Target, the pre-mRNA-splicing factor ISY1 homolog: MPHSQERRPFLASECNELPKAEKWRRQIISEISKKVAQIQNAGLGEFKIRDLNDEINKLLREKGHWEVRIKELGGPDYRVRI

Starting binder, a 71-residue minibinder: PWFREEGLKLLDVLVNMPKRVYPGVDPKEFQRVVDEARERIKNAKSEEEAIEALVDFLEDVRKLYEEMLNQ

In silico complex, binder last:
Amino acid sequence: MPHSQERRPFLASECNELPKAEKWRRQIISEISKKVAQIQNAGLGEFKIRDLNDEINKLLREKGHWEVRIKELGGPDYRVRI
Amino acid sequence: PWFREEGLKLLDVLVNMPKRVYPGVDPKEFQRVVDEARERIKNAKSEEEAIEALVDFLEDVRKLYEEMLNQ
Repeated sequence: MPHSQERRPFLASECNELPKAEKWRRQIISEISKKVAQIQNAGLGEFKIRDLNDEINKLLREKGHWEVRIKELGGPDYRVRI
Repeated sequence: PWFREEGLKLLDVLVNMPKRVYPGVDPKEFQRVVDEARERIKNAKSEEEAIEALVDFLEDVRKLYEEMLNQ
């Protein structure tokens, strides 16, 4: 039986719990890694590569929104690595 | 560990198609981002860390591309 927490909110602003926001960020990372693995397939045409890249960029933008929310909730600032 | 080798193979795939994904990005800046990602994957202690390094690489290259487009 699915919990309400199993579905990632459309808007990161709807999440008010840091551990849940971190979970959603990791879910997006997993989704991106799956699409990257599809790029490894030999024989992809230029249009398929561009389509996968567009999908990845949409996920990266969403990941950015979750990272802002995580900082708002008192979590780490994932934009700073150095 | 298997996740380090797989991560490095994925990175090589993404590095070897710059004209298809990253046209016009400054080669010096691109290499800096690649080198950073390679080191993080080499030093990853888990599959999760290696995957995160790959995702950060993609984000960093996208930012370089966007900066190029704004110039």

The site is mostly helical. It includes the target's nonpolar I29, I32, V36, I39, I49 and L60, polar Q40, N53 and N57, and charged E46, R61, K63, E67 and R81. The binder meets it mainly with helix 1, the following loop and helix 3. All structures and binding outcomes here are computed predictions, not measurements. Each mutant is built on the running best and compared with it.

In binder helix 1, L10 rests against the target's Q40. Is the predicted effect of L10K on affinity enhancing, neutral or detrimental?

Result: Enhancing. K10 contacts both V36 and Q40 of the target. Its long, flexible chain probably lies along the valine while its charged tip stays in water. This mutant becomes the running best.

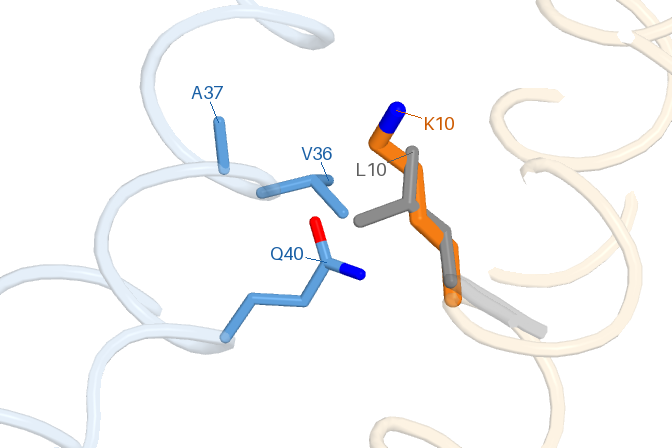
L10K near the target's V36, A37 and Q40, with the old side chain gray, the new one orange and target residues blue. Each close-up shows one of several predicted models, with close polar atoms joined by dashes; the discussion ignores those that don't recur across predictions.

Binder K10 now lies against the target's V36 and Q40. If you tried K10W, what would you expect for binding?

Result: A large predicted decline. W10 keeps both contacts and even hydrogen-bonds to Q40, so the contacts do not explain the loss. A rigid, bulky ring may fit poorly here. K10 stays.

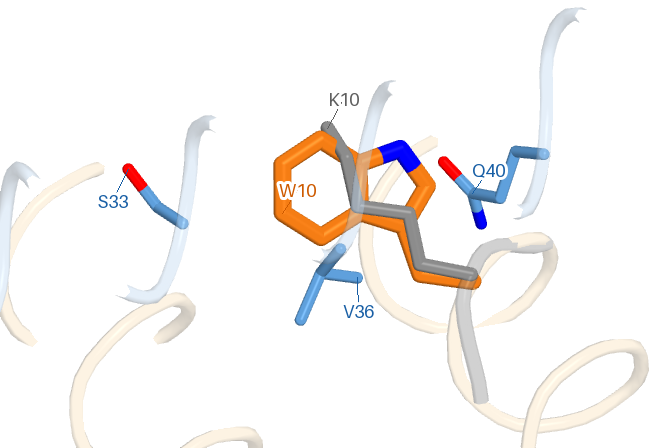
K10W beside the target's S33, V36 and Q40.

Binder K10 touches the target's V36 and Q40, loop residue R20 touches its E46, and R62 in helix 3 touches its N57. Would K10Y/R20H/R62G change predicted binding?

Result: Yes, it is much weaker. Y10 adds the target's A37 and H20 makes a backbone hydrogen bond to its R50, but G62 has no lasting contact. The three effects cannot be separated, and none of the substitutions is kept.

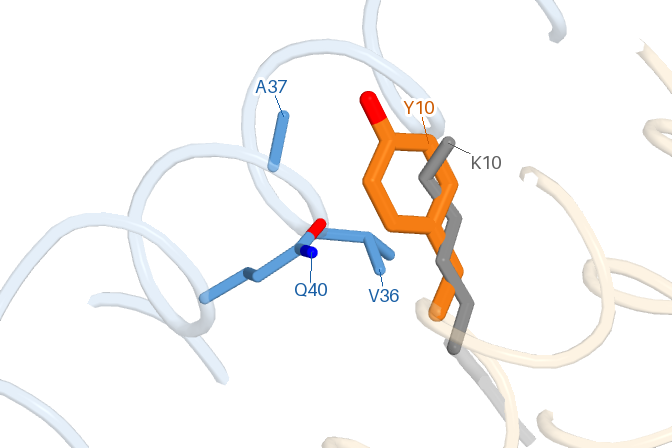
K10Y beside the target's V36, A37 and Q40.

Binder R62 leans on the target's N57. How would you classify the predicted effect of R62Y on affinity?

Result: Enhancing. Y62 keeps N57 and hydrogen-bonds to the target's R61, while binder Y22 gains a hydrogen bond to the target's N53. Tyrosine plausibly suits this spot by offering a flat packing surface and a hydroxyl, with no positive charge near R61. R62Y joins the running best.

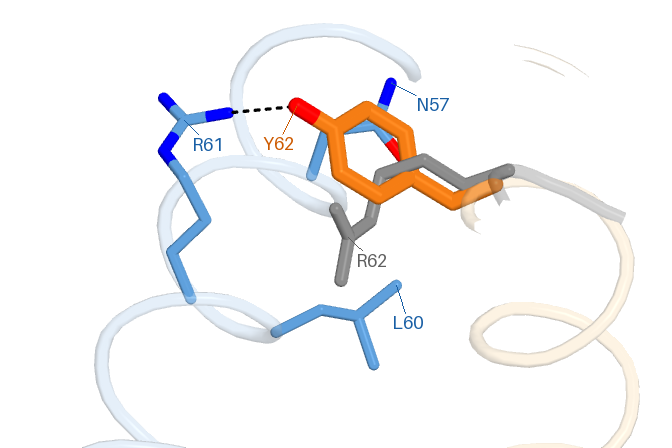
R62Y beside the target's N57, L60 and R61.

Binder E59, in helix 3, forms a salt bridge with the target's K63 but sits near its like-charged E67. What outcome would you anticipate from E59F?

Result: A large drop in predicted binding. F59 packs against the target's L60, but the bridge is gone, and binder K10 leaves the target's V36. The ion pair appears to be worth more than the nonpolar contact. E59 stays.

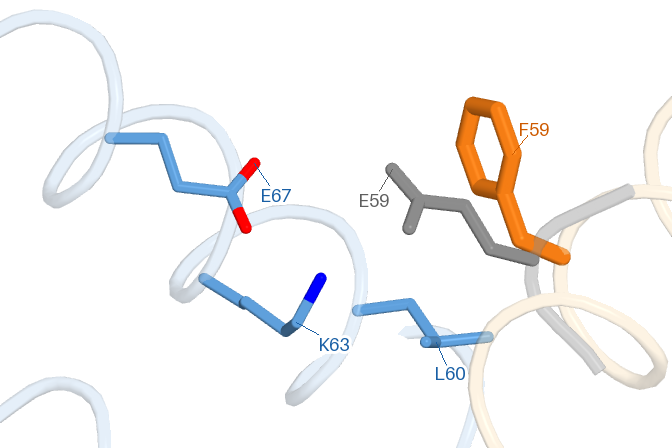
E59F beside the target's L60, K63 and E67.

Binder I51, in helix 3, only grazes the target's I29 and S33. Would I51V make any difference to predicted binding?

Result: No, essentially none. V51 brushes the same two residues, so the missing methyl group probably contributes little. The running best is unchanged.

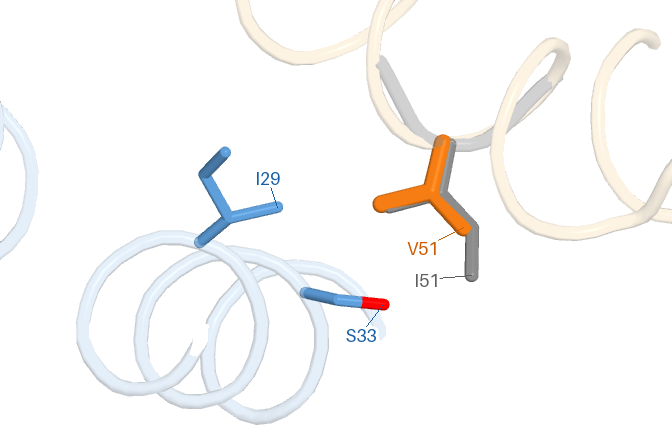
I51V beside the target's I29 and S33.

Binder V13, in helix 1, contacts the target's I39 and Q40. Loop residue Y22 hydrogen-bonds to the target's N53, and R40 in helix 2 lies near its like-charged R81. Is V13P/Y22L/R40K predicted to be enhancing, neutral or detrimental?

Result: Strongly detrimental. P13 retains only Q40, L22 loses contact, and K40 still faces R81. Binder R20 also loses its salt bridge to the target's E46. Proline may distort the helix, and leucine lacks tyrosine's hydroxyl, but neither is tested alone. The mutant is dropped.

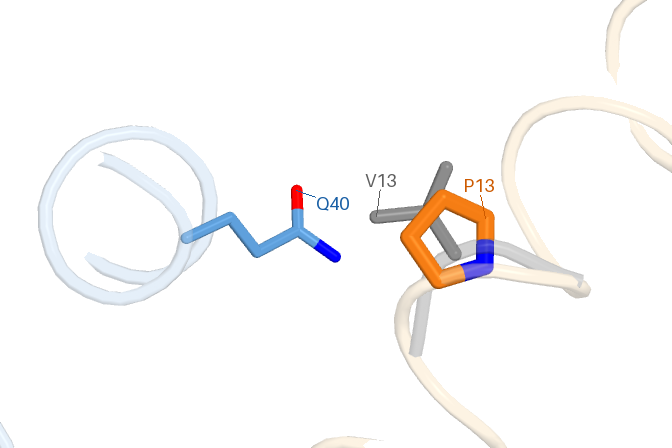
V13P beside the target's Q40, with the old binder laid onto the new pose.

Binder R20 and E59 pair with the target's E46 and K63, respectively, while L58 in helix 3 skims its I32, V36, I56 and L60. What would you expect from R20E/L58V/E59D?

Result: A steep predicted decline. E20 has no stable partner, V58 no longer reaches I32, and D59 touches L60 without bridging to K63. Charge reversal near E46 and an acid too short for K63 are both plausible causes. Nothing is carried forward.

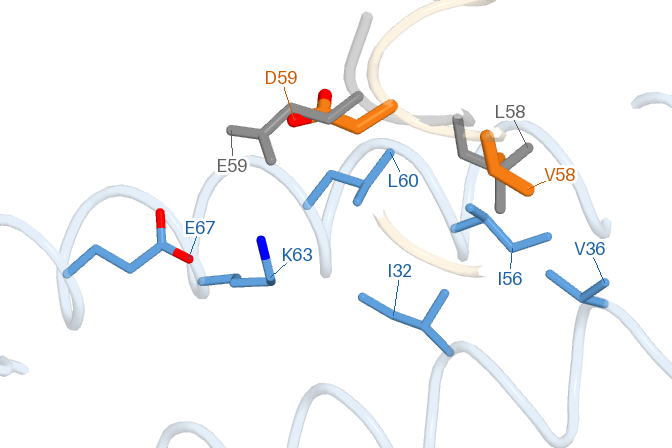
E59D and L58V beside the target's I32, V36, I56, L60, K63 and E67.

Binder E59 lies between the target's K63, its salt-bridge partner, and E67. Would E59S alter predicted binding?

Result: Yes, it is weaker. S59 only brushes the target's L60. Binder D56 picks up a bridge to K63, which may cushion the loss, but easing the repulsion from E67 does not seem to repay giving up glutamate. E59 remains.

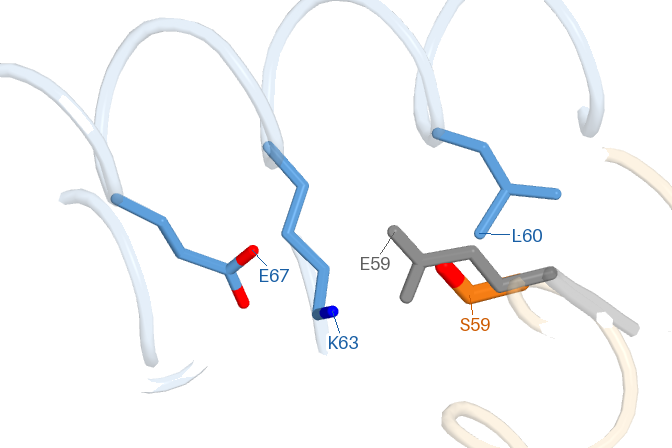
E59S beside the target's L60, K63 and E67.

In binder helix 3, V55 sits against the target's I32 and K63, L58 lightly touches the nonpolar patch around its I56, and E59 pairs with K63. How would you classify the predicted effect of V55M/L58V/E59Q?

Result: Strongly detrimental. M55 adds the target's I29 and L60, but V58 and Q59 make only glancing contacts, and binder L14 loses the target's V36. The missing bridge at 59 fits the earlier losses, although it is not isolated here. The running best stands.

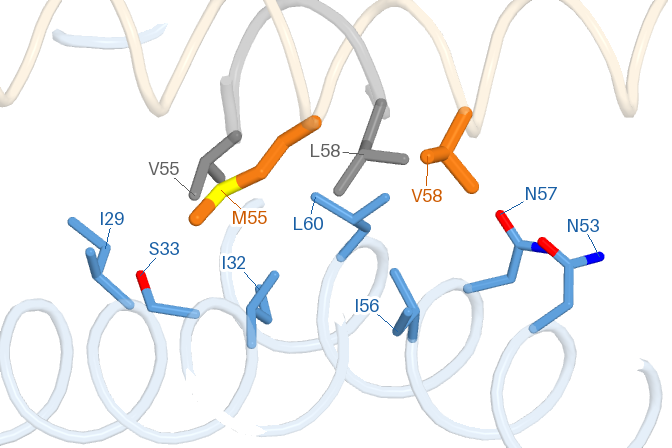
V55M and L58V beside the target's I29, I32, S33, N53, I56, N57 and L60.

Binder V13 meets the target's I39 and Q40, Y22 bonds to its N53, and D60 in helix 3 pairs with its R81. If you tried V13N/Y22L/D60Y, what would you anticipate?

Result: A large predicted decline. N13 hardly reaches Q40, L22 loses contact, and Y60 trades the salt bridge for packing on the target's I82. Binder K10 and L14 both leave the target's V36. The damage may be shared, and all three substitutions are discarded.

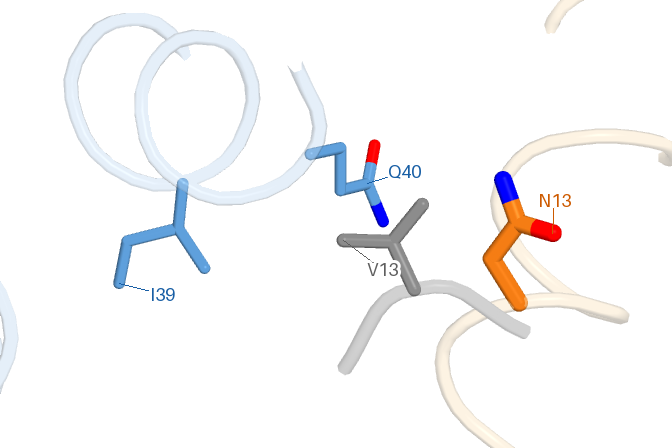
V13N beside the target's I39 and Q40.

Binder Y62 lies on the target's N57 and hydrogen-bonds to its R61. Would Y62D change predicted binding?

Result: Yes, it is weaker. D62 forms no bridge with R61 and only grazes the target's L60. The binder's Y22 hydrogen bond and R20 salt bridge also disappear. Size and reach probably matter more here than complementary charge. Y62 stays.

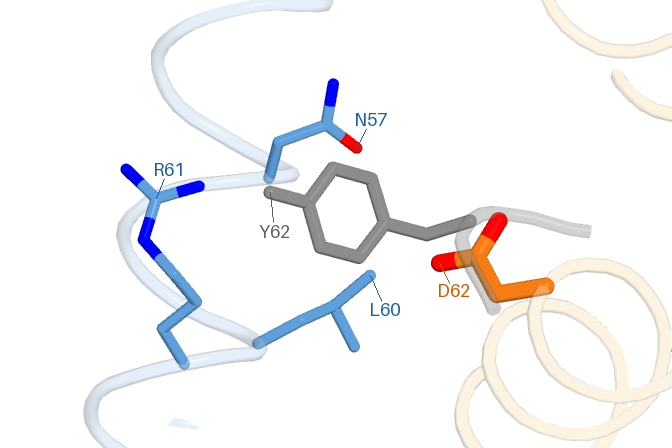
Y62D beside the target's N57, L60 and R61.

Binder V13 packs against the target's I39 and Q40. Is V13Q expected to enhance affinity, leave it alone or reduce it?

Result: It is predicted to reduce it. Q13 hydrogen-bonds to Q40 but gives up the packing. A longer, polar side chain may sit poorly next to the nonpolar I39. The substitution is not kept.

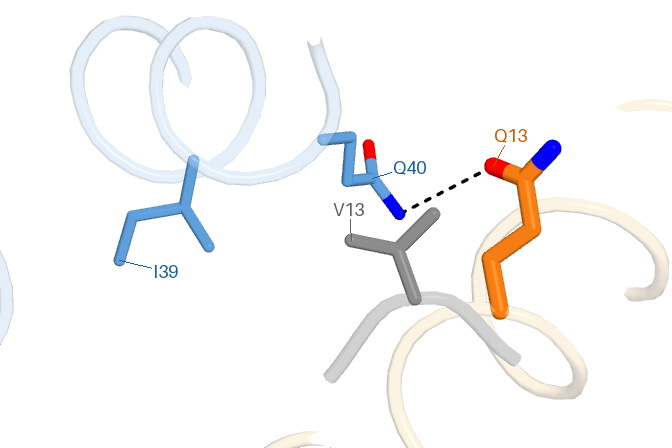
V13Q beside the target's I39 and Q40.

Binder K10 contacts the target's V36 and Q40. What outcome would you anticipate from K10Y on its own?

Result: A sharp fall in predicted binding. Y10 keeps both contacts and adds the target's A37, while binder R20 stops packing against the target's E46. Together with K10W, this suggests that an aromatic ring fits badly here despite its added contacts. K10 remains.

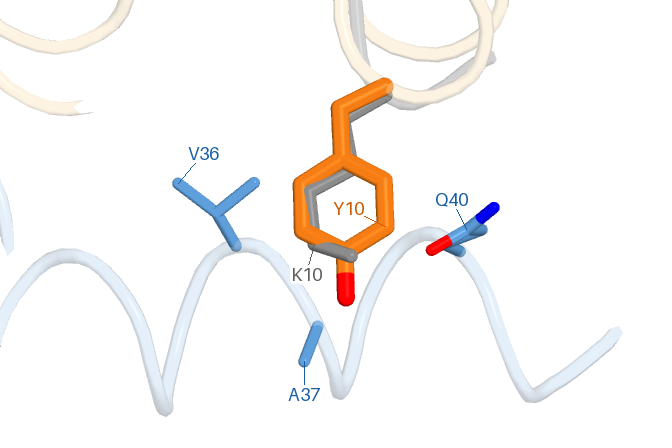
K10Y alone, beside the target's V36, A37 and Q40.

Binder V13 touches the target's I39 and Q40. In helix 3, E52 now only skims the target's R25, and M68 has no regular partner. Would V13A/E52Y/M68L shift predicted binding?

Result: Yes, it is stronger. A13 just brushes Q40, while binder L14 gains the target's I39. Y52 packs against the target's I29, and L68 makes no steady contact. Alanine may let L14 settle closer, and tyrosine may cover exposed nonpolar surface, but no substitution can be credited alone. All three enter the running best.

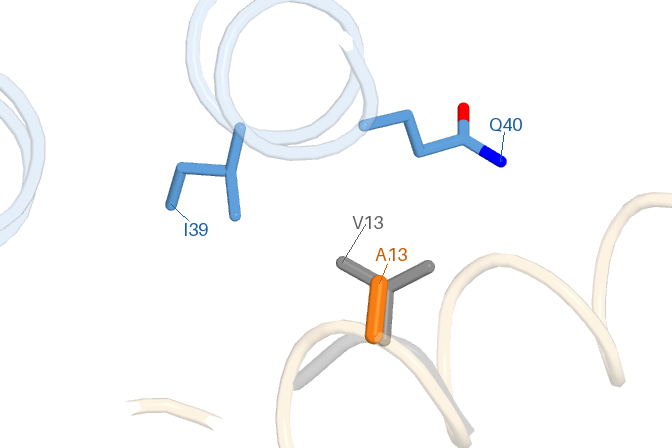
V13A beside the target's I39 and Q40.

Binder F3 and E5 in helix 1, and E39 in helix 2, have no lasting contact with the target. How would you classify the predicted effect of F3Y/E5T/E39S?

Result: Detrimental. The new residues make no lasting contact either, so the interface offers no explanation. Threonine and serine favor helices less than glutamate does, which might matter. The mutant is set aside.

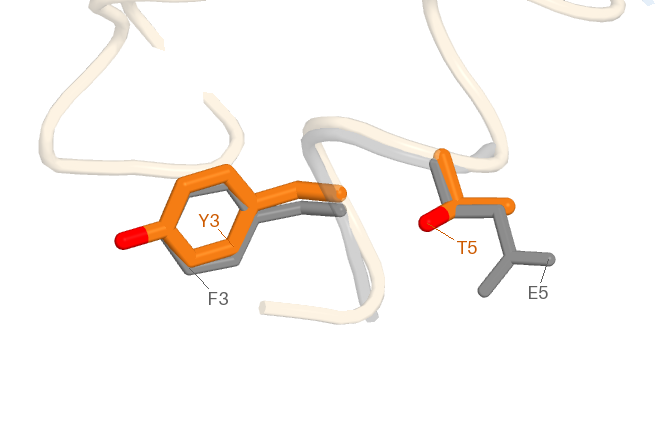
F3Y and E5T, with no target residue close enough to be drawn.

The best design overall carries L10K/V13A/E52Y/R62Y/M68L. It is predicted to bind far better than the starting binder, and its interface is modelled with confidence.

Final binder: PWFREEGLKKLDALVNMPKRVYPGVDPKEFQRVVDEARERIKNAKSEEEAIYALVDFLEDVYKLYEELLNQ

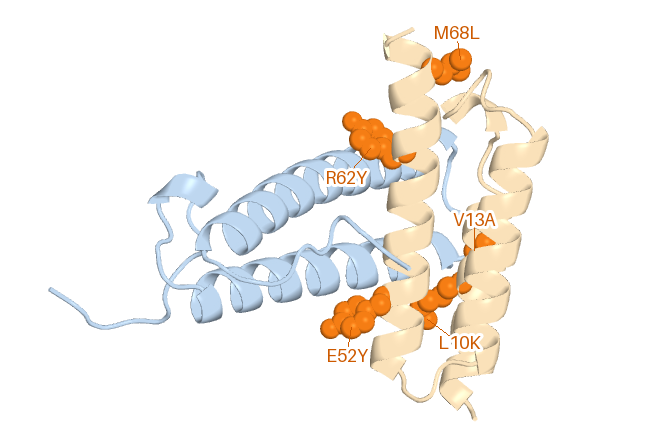
The final complex, with the target pale blue, the binder pale orange and side chains that differ from the start shown as orange spheres.

Against this target, the predictions favor a flexible lysine at binder position 10, lying along the target's V36 and Q40. The best design also covers the target's nonpolar residues, with L14 on V36 and I39, M17 on I49, Y52 on I29 and V55 on I32. Position 13 appears to suit a small nonpolar residue, though alanine and Y52 are supported only as part of a group.

On the polar side, the predictions favor tyrosine at binder position 62, against the target's N57 and R61, and glutamate at 59, reaching its K63. The best design also keeps Y22 hydrogen-bonded to the target's N53 and N57, and D56 and D60 paired with its R81, though none of these is tested singly. The predictions argue against aromatic rings at 10, glutamine at 13, aspartate at 62 and giving up the salt bridge at 59. An extra contact or hydrogen bond does not by itself mean stronger predicted binding.